# Reading a nanobody interface on a zinc ribbon protein

The target is a zinc ribbon domain-containing protein from Eubacteriales, and the sequence used may be just one domain of it.

Target sequence: MFEKLHSTSQYKIVEETANGRRYCFYCDVSKTAVFTTGPVCADSPETELLLAWGQARSYFNGCSECGRWIRDEAYNIDEMKCIECAPNKIIPRFCTDCGSPLESGTDRCPRCGRQPGNRVAAG

Starting nanobody: EVQLVESGGGLVQAGGSLRLSCAASGSIFSRSTVGWYRQAPGKQRVVVASINRNGEAEYSNSVKGRFTISRDNAKNTVYLQMNSLKPEDTAVYYCWLLDPDSEDYWGQGTQVTVSS

In silico complex, binder last:
């Protein structure tokens, strides 16, 4: 059997209480927090992690190629892969002249009328 | 703003069975992880079982094989079937819901007492 999927996403313990520890699970691609569990306590660290992950797992997608756990926003559902393994077709773009966001397939900026560049605008 | 209402607790002989139910108000039940915690006298409140929105269940080692968690999204209800009960299972059992924004909600608890 293949073990493509990692056992959990990356995580941190973010609270320790009398009723147990709360785990925050992160998207493995975007590195952003996805879900924080209720308090969990078990007789071993391994069992405790499994209980915690069980509370959070449904908010993640497994990448069929690299096995990482991915939030919806970083997941290409058509390919069942993370955006690093299968990039989305639509990449956000901004007008290099006025900064307005551009719709997919536009030839000219709707605000200023100029042909946009293909760069993400700098802050 | 979620309310959780437990039922089904009581007194039962060792080796017996009980089924706990918890009905949730509002519209977030089907998108939430739900479960049961318990607190025995003089002990901390600990997770017994949870079931995520995809129906995947996790159990503490002390109840695995004896307890079964299930959910019915049409009724906004989570269940805990408790078989082969032992005196060590005596506790207040709390229904628990963890919504998609990581906010938890707790019921008021229902007493389960298992006599020898």
């Amino acid at each position: 059997m293949f073990e493509k999927l990692h056992s959990t996403s990356q995580y941190k313990i973010v609270e320790e209480t009398a009723n147990g520890r709360r785990y925050c699970f992160y998207c493995d691609v975007s590195k952003t927090a996805v879900f924080t569990t209720g308090p969990v306590c078990a007789d071993s660290p391994e069992t405790e992690l499994l209980l915690a992950w069980g509370q959070a797992r449904s908010y993640f997608n497994g990448c069929s190629e690299c096995g990482r756990w991915i939030r919806d926003e970083a997941y290409n559902i058509d390919e069942m892969k993370c955006i690093e393994c299968a990039p989305n077709k639509i990449i956000p773009r901004f007008c290099t002249d006025c900064g307005s966001p551009l719709e997919s397939g536009t030839d000219r900026c709707p605000r200023c009328g100029r042909q946009p560049g293909n760069r993400v605008a700098a802050g | 703003e979620v309310q959780l209402v437990e039922s089904g607790g009581g007194l039962v002989q060792a080796g017996g069975s009980l089924r706990l139910s918890c009905a949730a108000s509002g519209s977030i039940f089907s998108r939430s992880t739900v479960g049961w915690y318990r607190q025995a006298p003089g002990k901390q409140r600990v997770v017994v079982a949870s079931i995520n929105r995809n129906g995947e269940a996790e159990y503490s080692n002390s109840v695995k094989g004896r307890f079964t968690i299930s959910r019915d999204n049409a009724k906004n209800t989570v269940y805990l079937q408790m078989n082969s009960l032992k005196p060590e299972d005596t506790a207040v059992y709390y229904c628990w819901l963890l919504d998609p924004d990581s906010e938890d909600y707790w019921g008021q608890g229902t007493q389960v007492t298992v006599s020898s």

The site combines a helical face (Thr47 to Tyr59), strand residues such as Arg22, Phe35 and Thr36, and loops at Ala18 to Gly20 and Thr37 to Cys41. All structures and outcomes here are model predictions, and experiments might show different effects on binding.

Every change is in the nanobody, numbered sequentially along its chain rather than by an antibody scheme. Each mutant is made from, and compared with, the best design so far, called the parent sequence.

## CDR2 and the neighbouring loops

What does E58H do in CDR2?

Result: The modelled interface deteriorates. Histidine rests against target Gly54 as glutamate did, but binder Val47 loses contact with target Val40, and binder Arg53 stops packing against target Ser58. The ring may unsettle its neighbours without adding anything.

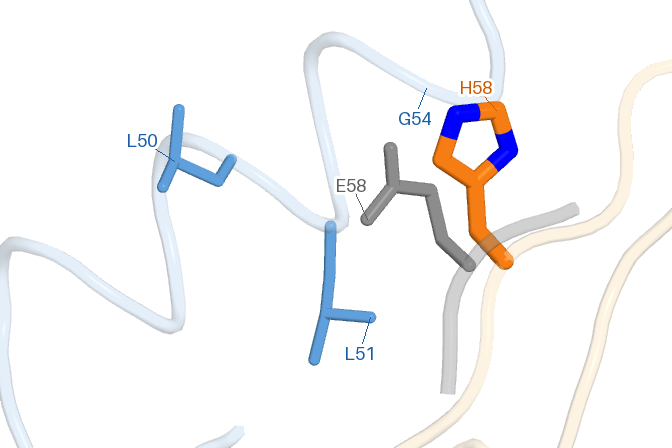
E58H near target Leu50, Leu51 and Gly54, with the old side chain in gray, the new one in orange and target residues in blue. Only one of the repeated predictions is pictured each time, with dashes for its possible hydrogen bonds; the text counts only contacts that most of the models share.

How does Y59I, one position along, fare?

Result: It comes out behind in the prediction. The binder's tyrosine only grazes target Leu51, and isoleucine makes no lasting contact. So little is lost that the aromatic ring may matter more for supporting CDR2.

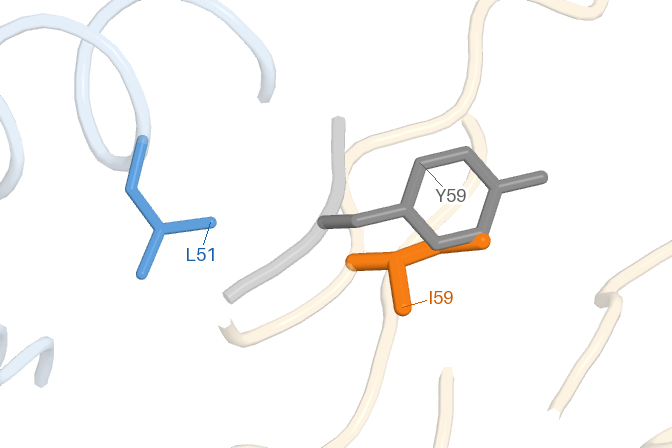
Y59I beside target Leu51.

What happens when S50D in CDR2 is paired with S102G in CDR3?

Result: The modelled interface deteriorates sharply, and the nanobody cannot be placed reliably. In the parent sequence, Ser50 brushes target Gln55, while Ser102 lies against target Thr36 and hydrogen-bonds to its backbone. Adding a charge in a confined spot or removing that hydroxyl could be responsible.

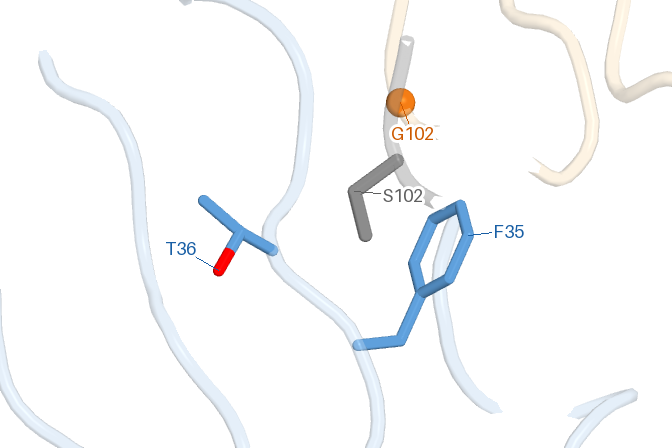
S102G near target Phe35 and Thr36.

What follows from T33S in CDR1 with P100M in CDR3?

Result: The pair comes out behind in the prediction. Thr33 sits against target Gln55 and hydrogen-bonds to its backbone, whereas serine hardly reaches it. Methionine, like proline, only skims target Phe35 and Tyr59. Contacts appear with target Cys41 and Ser58, but packing at target Gly54 and Pro39 is lost. Threonine's methyl group may help position its hydroxyl, though neither change is isolated.

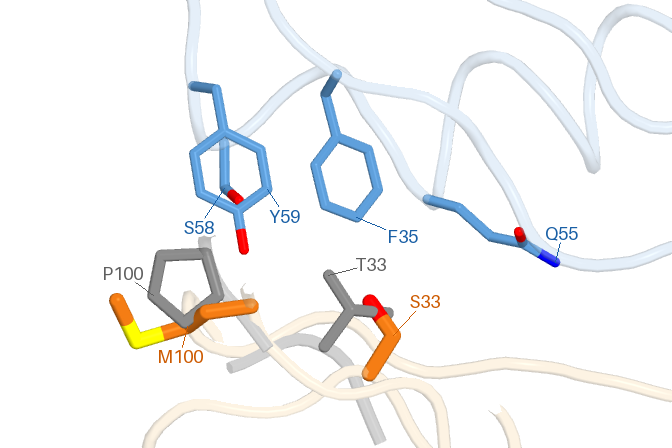
T33S and P100M with target Phe35, Gln55, Ser58 and Tyr59.

## CDR2 near the target's Arg57 and Ser58

How do S50N and N52R perform together?

Result: The mutant falls far behind in the prediction. Asn50 gains a hydrogen bond to the backbone of target Leu51. Arg52, however, gives up asparagine's contact with target Ser58 and lies against target Gly54 and Arg57. Repulsion between the arginines is a plausible cost, although Asn50 may contribute.

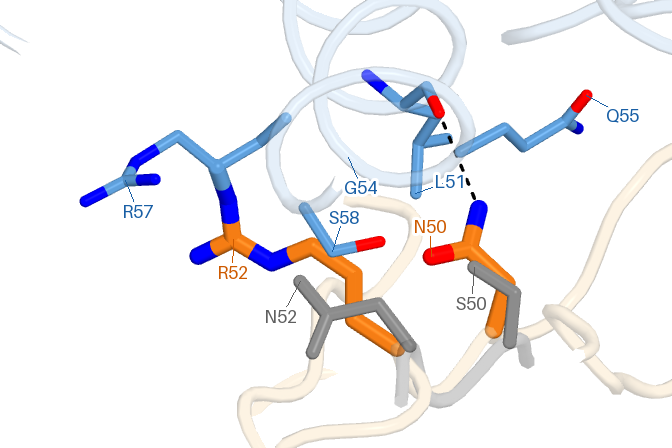
N52R and S50N among target Leu51, Gly54, Gln55, Arg57 and Ser58.

What is the effect of N52D with Y59F?

Result: The modelled interface improves, and this mutant becomes the parent sequence. Asp52 keeps asparagine's contact with target Ser58, Phe59 grazes target Leu51 as tyrosine did, and binder Val47 loses target Val40. These contacts do not explain the gain. A negative charge may suit nearby target Arg57, but the credit cannot be divided.

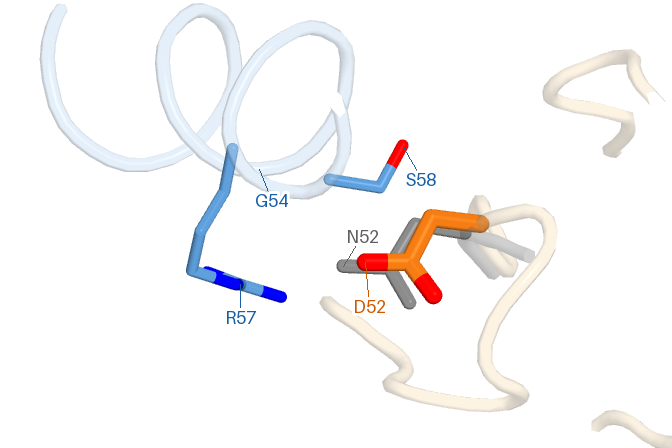
N52D with target Gly54, Arg57 and Ser58.

What does shortening an acidic side chain with E56D do?

Result: The prediction is essentially level, and the parent sequence stays. Glu56 formed a salt bridge with target Arg57 in the starting design but now scarcely meets it. Aspartate makes no persistent contact, so there is apparently little to lose.

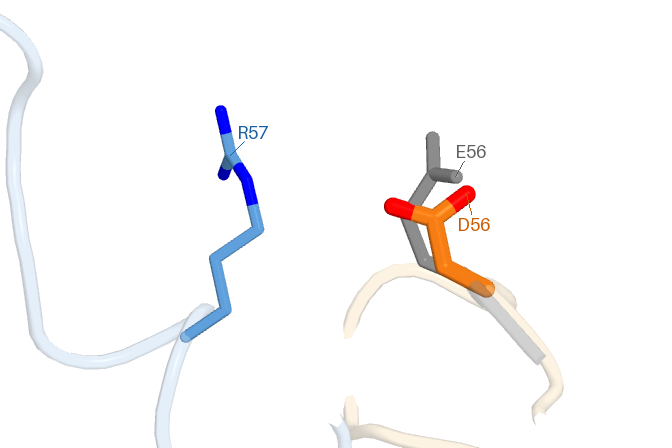
E56D beside target Arg57.

How does D52S compare?

Result: The modelled interface deteriorates. Aspartate rests against target Ser58, while the smaller serine only brushes that residue and target Gly54. It is probably too short to fill the space.

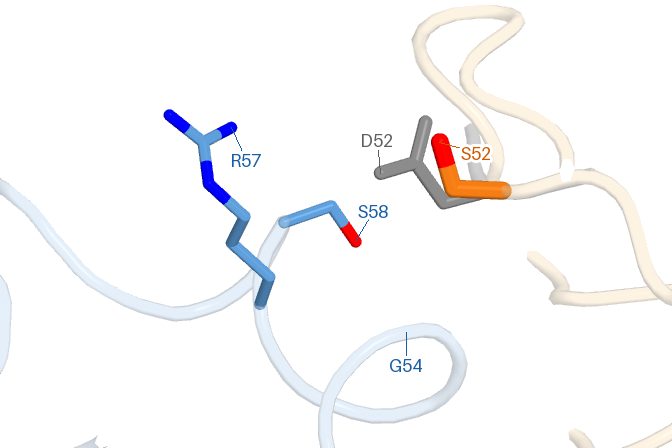
D52S near target Gly54, Arg57 and Ser58.

What happens with E56P?

Result: This mutant comes out far behind in the prediction. Proline skims target Arg57 as glutamate did, and binder Arg53 even gains a hydrogen bond to target Ser58. Contacts do not account for the drop, but proline's constrained backbone may distort CDR2.

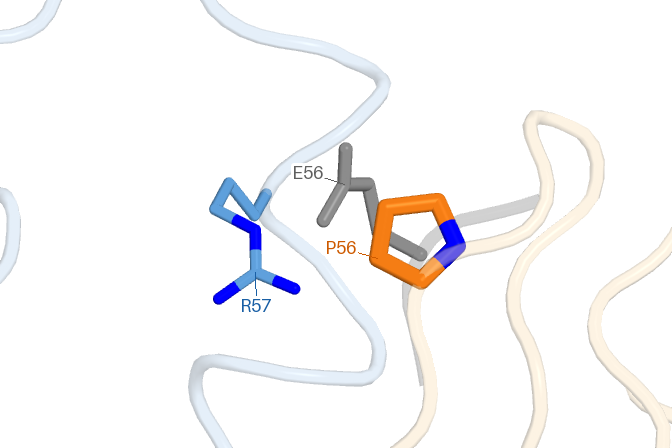
E56P beside target Arg57.

## Around the target's Gln55 and Tyr59

What does adding a methyl group with S32T do in CDR1?

Result: The modelled interface deteriorates markedly. Ser32 has no regular partner on the target, whereas threonine hydrogen-bonds to target Tyr59. Meanwhile, binder Ser102 lets go of target Thr36. The branched side chain may shift the loops at a cost the new bond cannot repay.

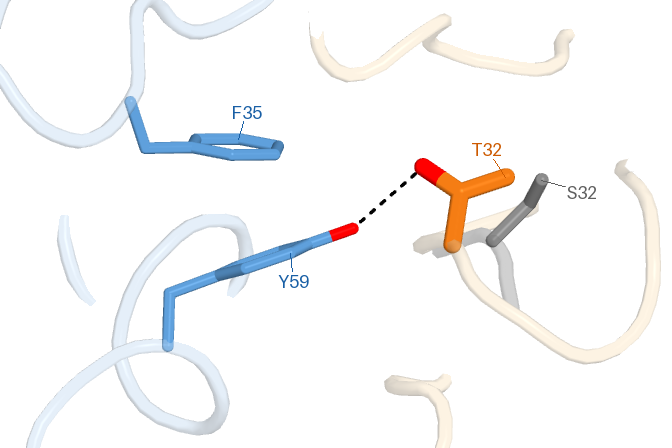
S32T near target Phe35 and Tyr59.

How does E58V fare in CDR2?

Result: It comes out ahead in the prediction and is carried forward. Glu58, which in this parent sequence forms a salt bridge with target Arg57, gives way to a valine nestled against target Leu51 and Gly54. Binder Val47 also regains target Val40. A compact nonpolar group seems to suit this patch better than glutamate or histidine.

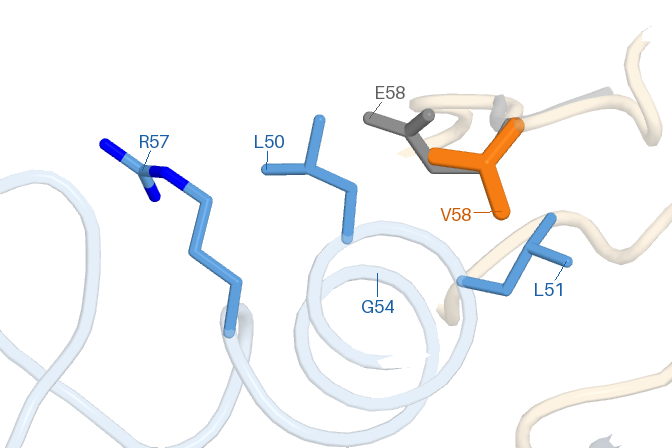
E58V with target Leu50, Leu51, Gly54 and Arg57.

What comes of T33L in CDR1 with D104R in CDR3?

Result: The mutant lands far behind in the prediction, with no dependable binding arrangement. Leucine lacks the hydroxyl that Thr33 offers the backbone of target Gln55. Arginine replaces the aspartate that forms a salt bridge with target Arg22, which would bring like charges together. Either could be damaging.

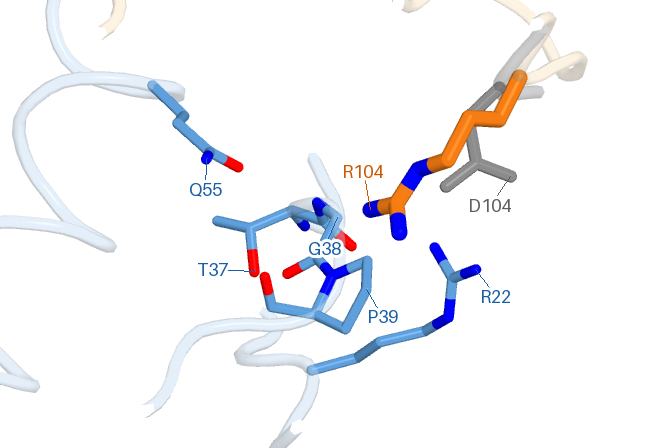
D104R, laid onto the parent sequence's pose, with target Arg22, Thr37, Gly38, Pro39 and Gln55.

What is the effect of R53L in CDR2?

Result: The modelled interface deteriorates. Leucine still lies against target Ser58 and Tyr59, but arginine's hydrogen bond to the Ser58 backbone is gone, as is binder Gln44's bond to target Ala18. Nonpolar contact alone appears insufficient here.

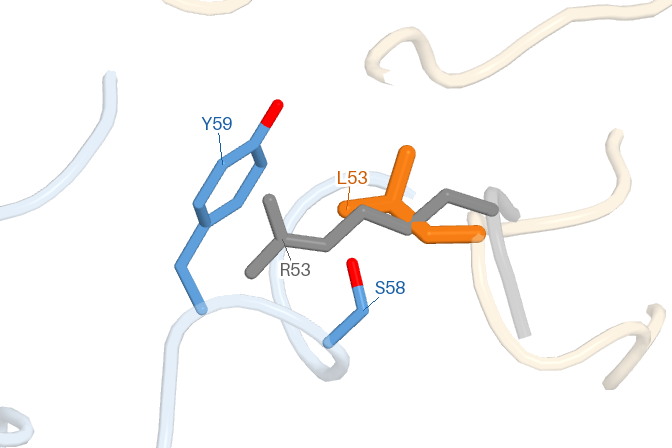
R53L against target Ser58 and Tyr59.

## CDR3 and CDR2

How do the CDR3 changes L98Y and D99W perform?

Result: Together they fall well behind in the prediction. Leu98 contacts target Phe35 and Thr37, while tyrosine spreads from Phe35 to Gly38 and hydrogen-bonds to the Thr36 backbone. Trp99 loses aspartate's faint contact with target Phe35 and Tyr59. Binder Val46 and Pro100 gain packing, but Ser102 leaves target Thr36. The added bulk may crowd CDR3.

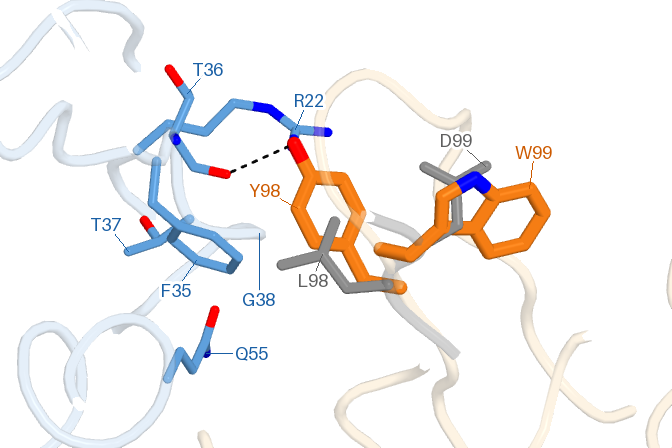
L98Y and D99W near target Arg22, Phe35 to Gly38, and Gln55.

What does D52Y do in CDR2?

Result: The modelled interface deteriorates severely, leaving the nanobody's position uncertain. Tyrosine is probably too large for the space that aspartate occupies against target Ser58.

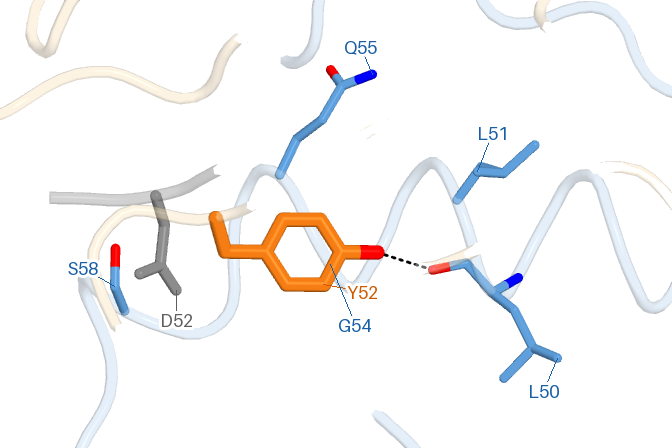
D52Y near target Leu50, Leu51, Gly54, Gln55 and Ser58.

What happens with S50A and N54S, both in CDR2?

Result: The pair ends far behind in the prediction, without a trustworthy docked structure. In the parent sequence, Ser50 and Asn54 only graze target Gln55 and Ser58, respectively. Such light contacts cannot explain the loss, so one or both may help shape the loop.

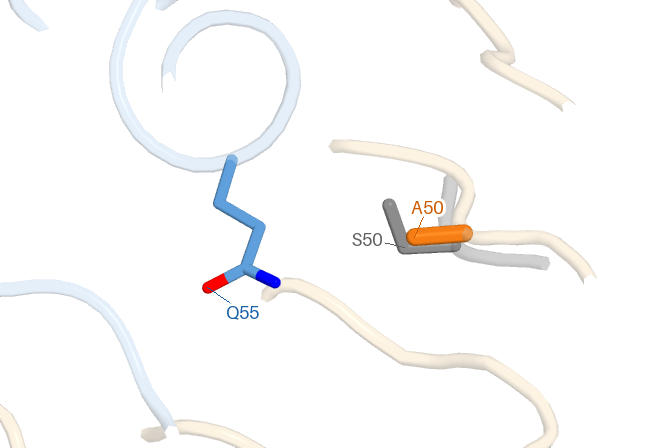
S50A beside target Gln55.

How does R53F compare?

Result: The modelled interface deteriorates greatly. Phenylalanine keeps contact with target Ser58 and Tyr59 but, like leucine, cannot supply arginine's hydrogen bond to the Ser58 backbone. Its rigid ring may also fit less easily.

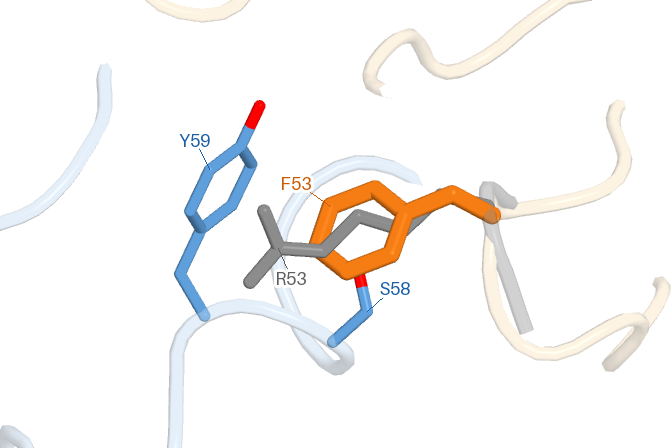
R53F against target Ser58 and Tyr59.

What follows from D52N with the CDR3 change D99T?

Result: The modelled interface holds roughly steady, and the parent sequence is kept. Asn52 meets target Ser58 as aspartate did, and Thr99 stays in faint contact with target Phe35 and Tyr59. Size may matter more than charge at position 52, unless the changes offset each other.

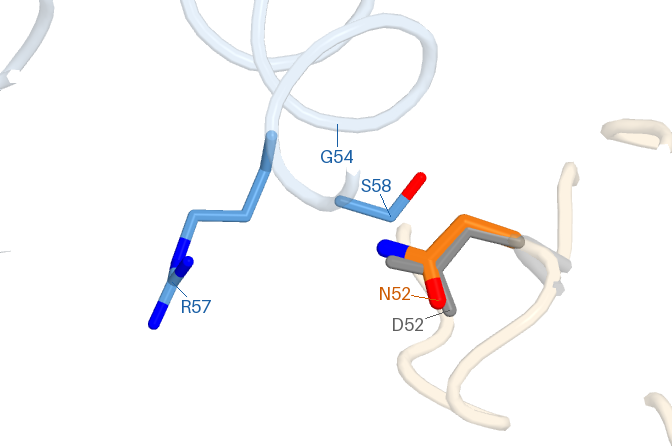
D52N with target Gly54, Arg57 and Ser58.

What does removing a CDR3 side chain with L98G do?

Result: The modelled interface improves, and the change is kept. Leucine's packing against target Phe35 and Thr37 dwindles to light contact with Phe35 and Tyr59. Binder Pro100 now meets target Phe35, Trp96 reaches target Gly38, and Thr33 gains a backbone hydrogen bond to target Tyr59. Glycine may let the loops settle closer, outweighing the loss of binder Asn61's bond to target Thr47 and Ser102's hold on target Thr36.

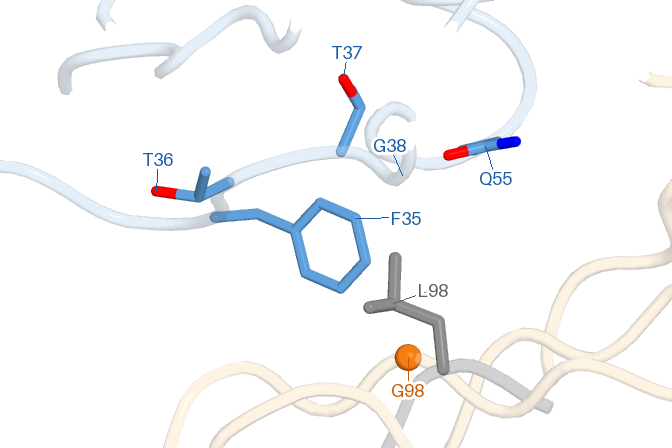
L98G near target Phe35 to Gly38 and Gln55.

## The assembled interface

The best design carries N52D, E58V, Y59F and L98G. It comes out far ahead of the starting nanobody in the prediction, and its interface is modelled with confidence.

Final sequence: EVQLVESGGGLVQAGGSLRLSCAASGSIFSRSTVGWYRQAPGKQRVVVASIDRNGEAVFSNSVKGRFTISRDNAKNTVYLQMNSLKPEDTAVYYCWLGDPDSEDYWGQGTQVTVSS

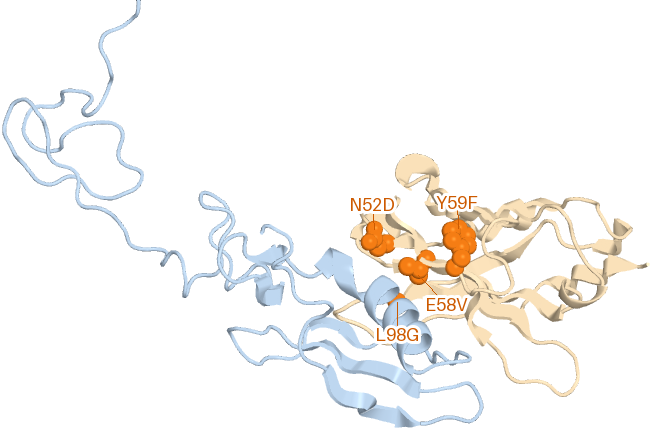
The whole final complex, with the target in pale blue, the nanobody in pale orange and side chains that differ from the start as orange spheres.

## What this target wants from a binder

On the helical face, the predictions favor a compact nonpolar residue at binder position 58, against target Leu51 and Gly54, and a medium-sized polar one, aspartate or asparagine, at 52. They favor Arg53, which both hydrogen-bonds and packs, and an aromatic ring at binder position 59. Thr33, Tyr37 and Trp96 surround target Gln55 in the final model.

Along the strands and loops, they favor glycine at binder position 98, with Pro100 against target Phe35 and Tyr59. Binder Asp104 pairs with target Arg22, Tyr37 and Trp106 cover target Pro39, and Gln44 and Arg45 meet target Ala18 and Asn19, though none of these contacts is tested by a lone change.

The predictions argue against bulk at binder position 52, proline at 56, threonine at 32 and purely hydrophobic side chains at 53. Evidence from paired changes also suggests keeping Ser50, avoiding large rings at 98 and 99, and keeping positive charges from facing target Arg22 or Arg57.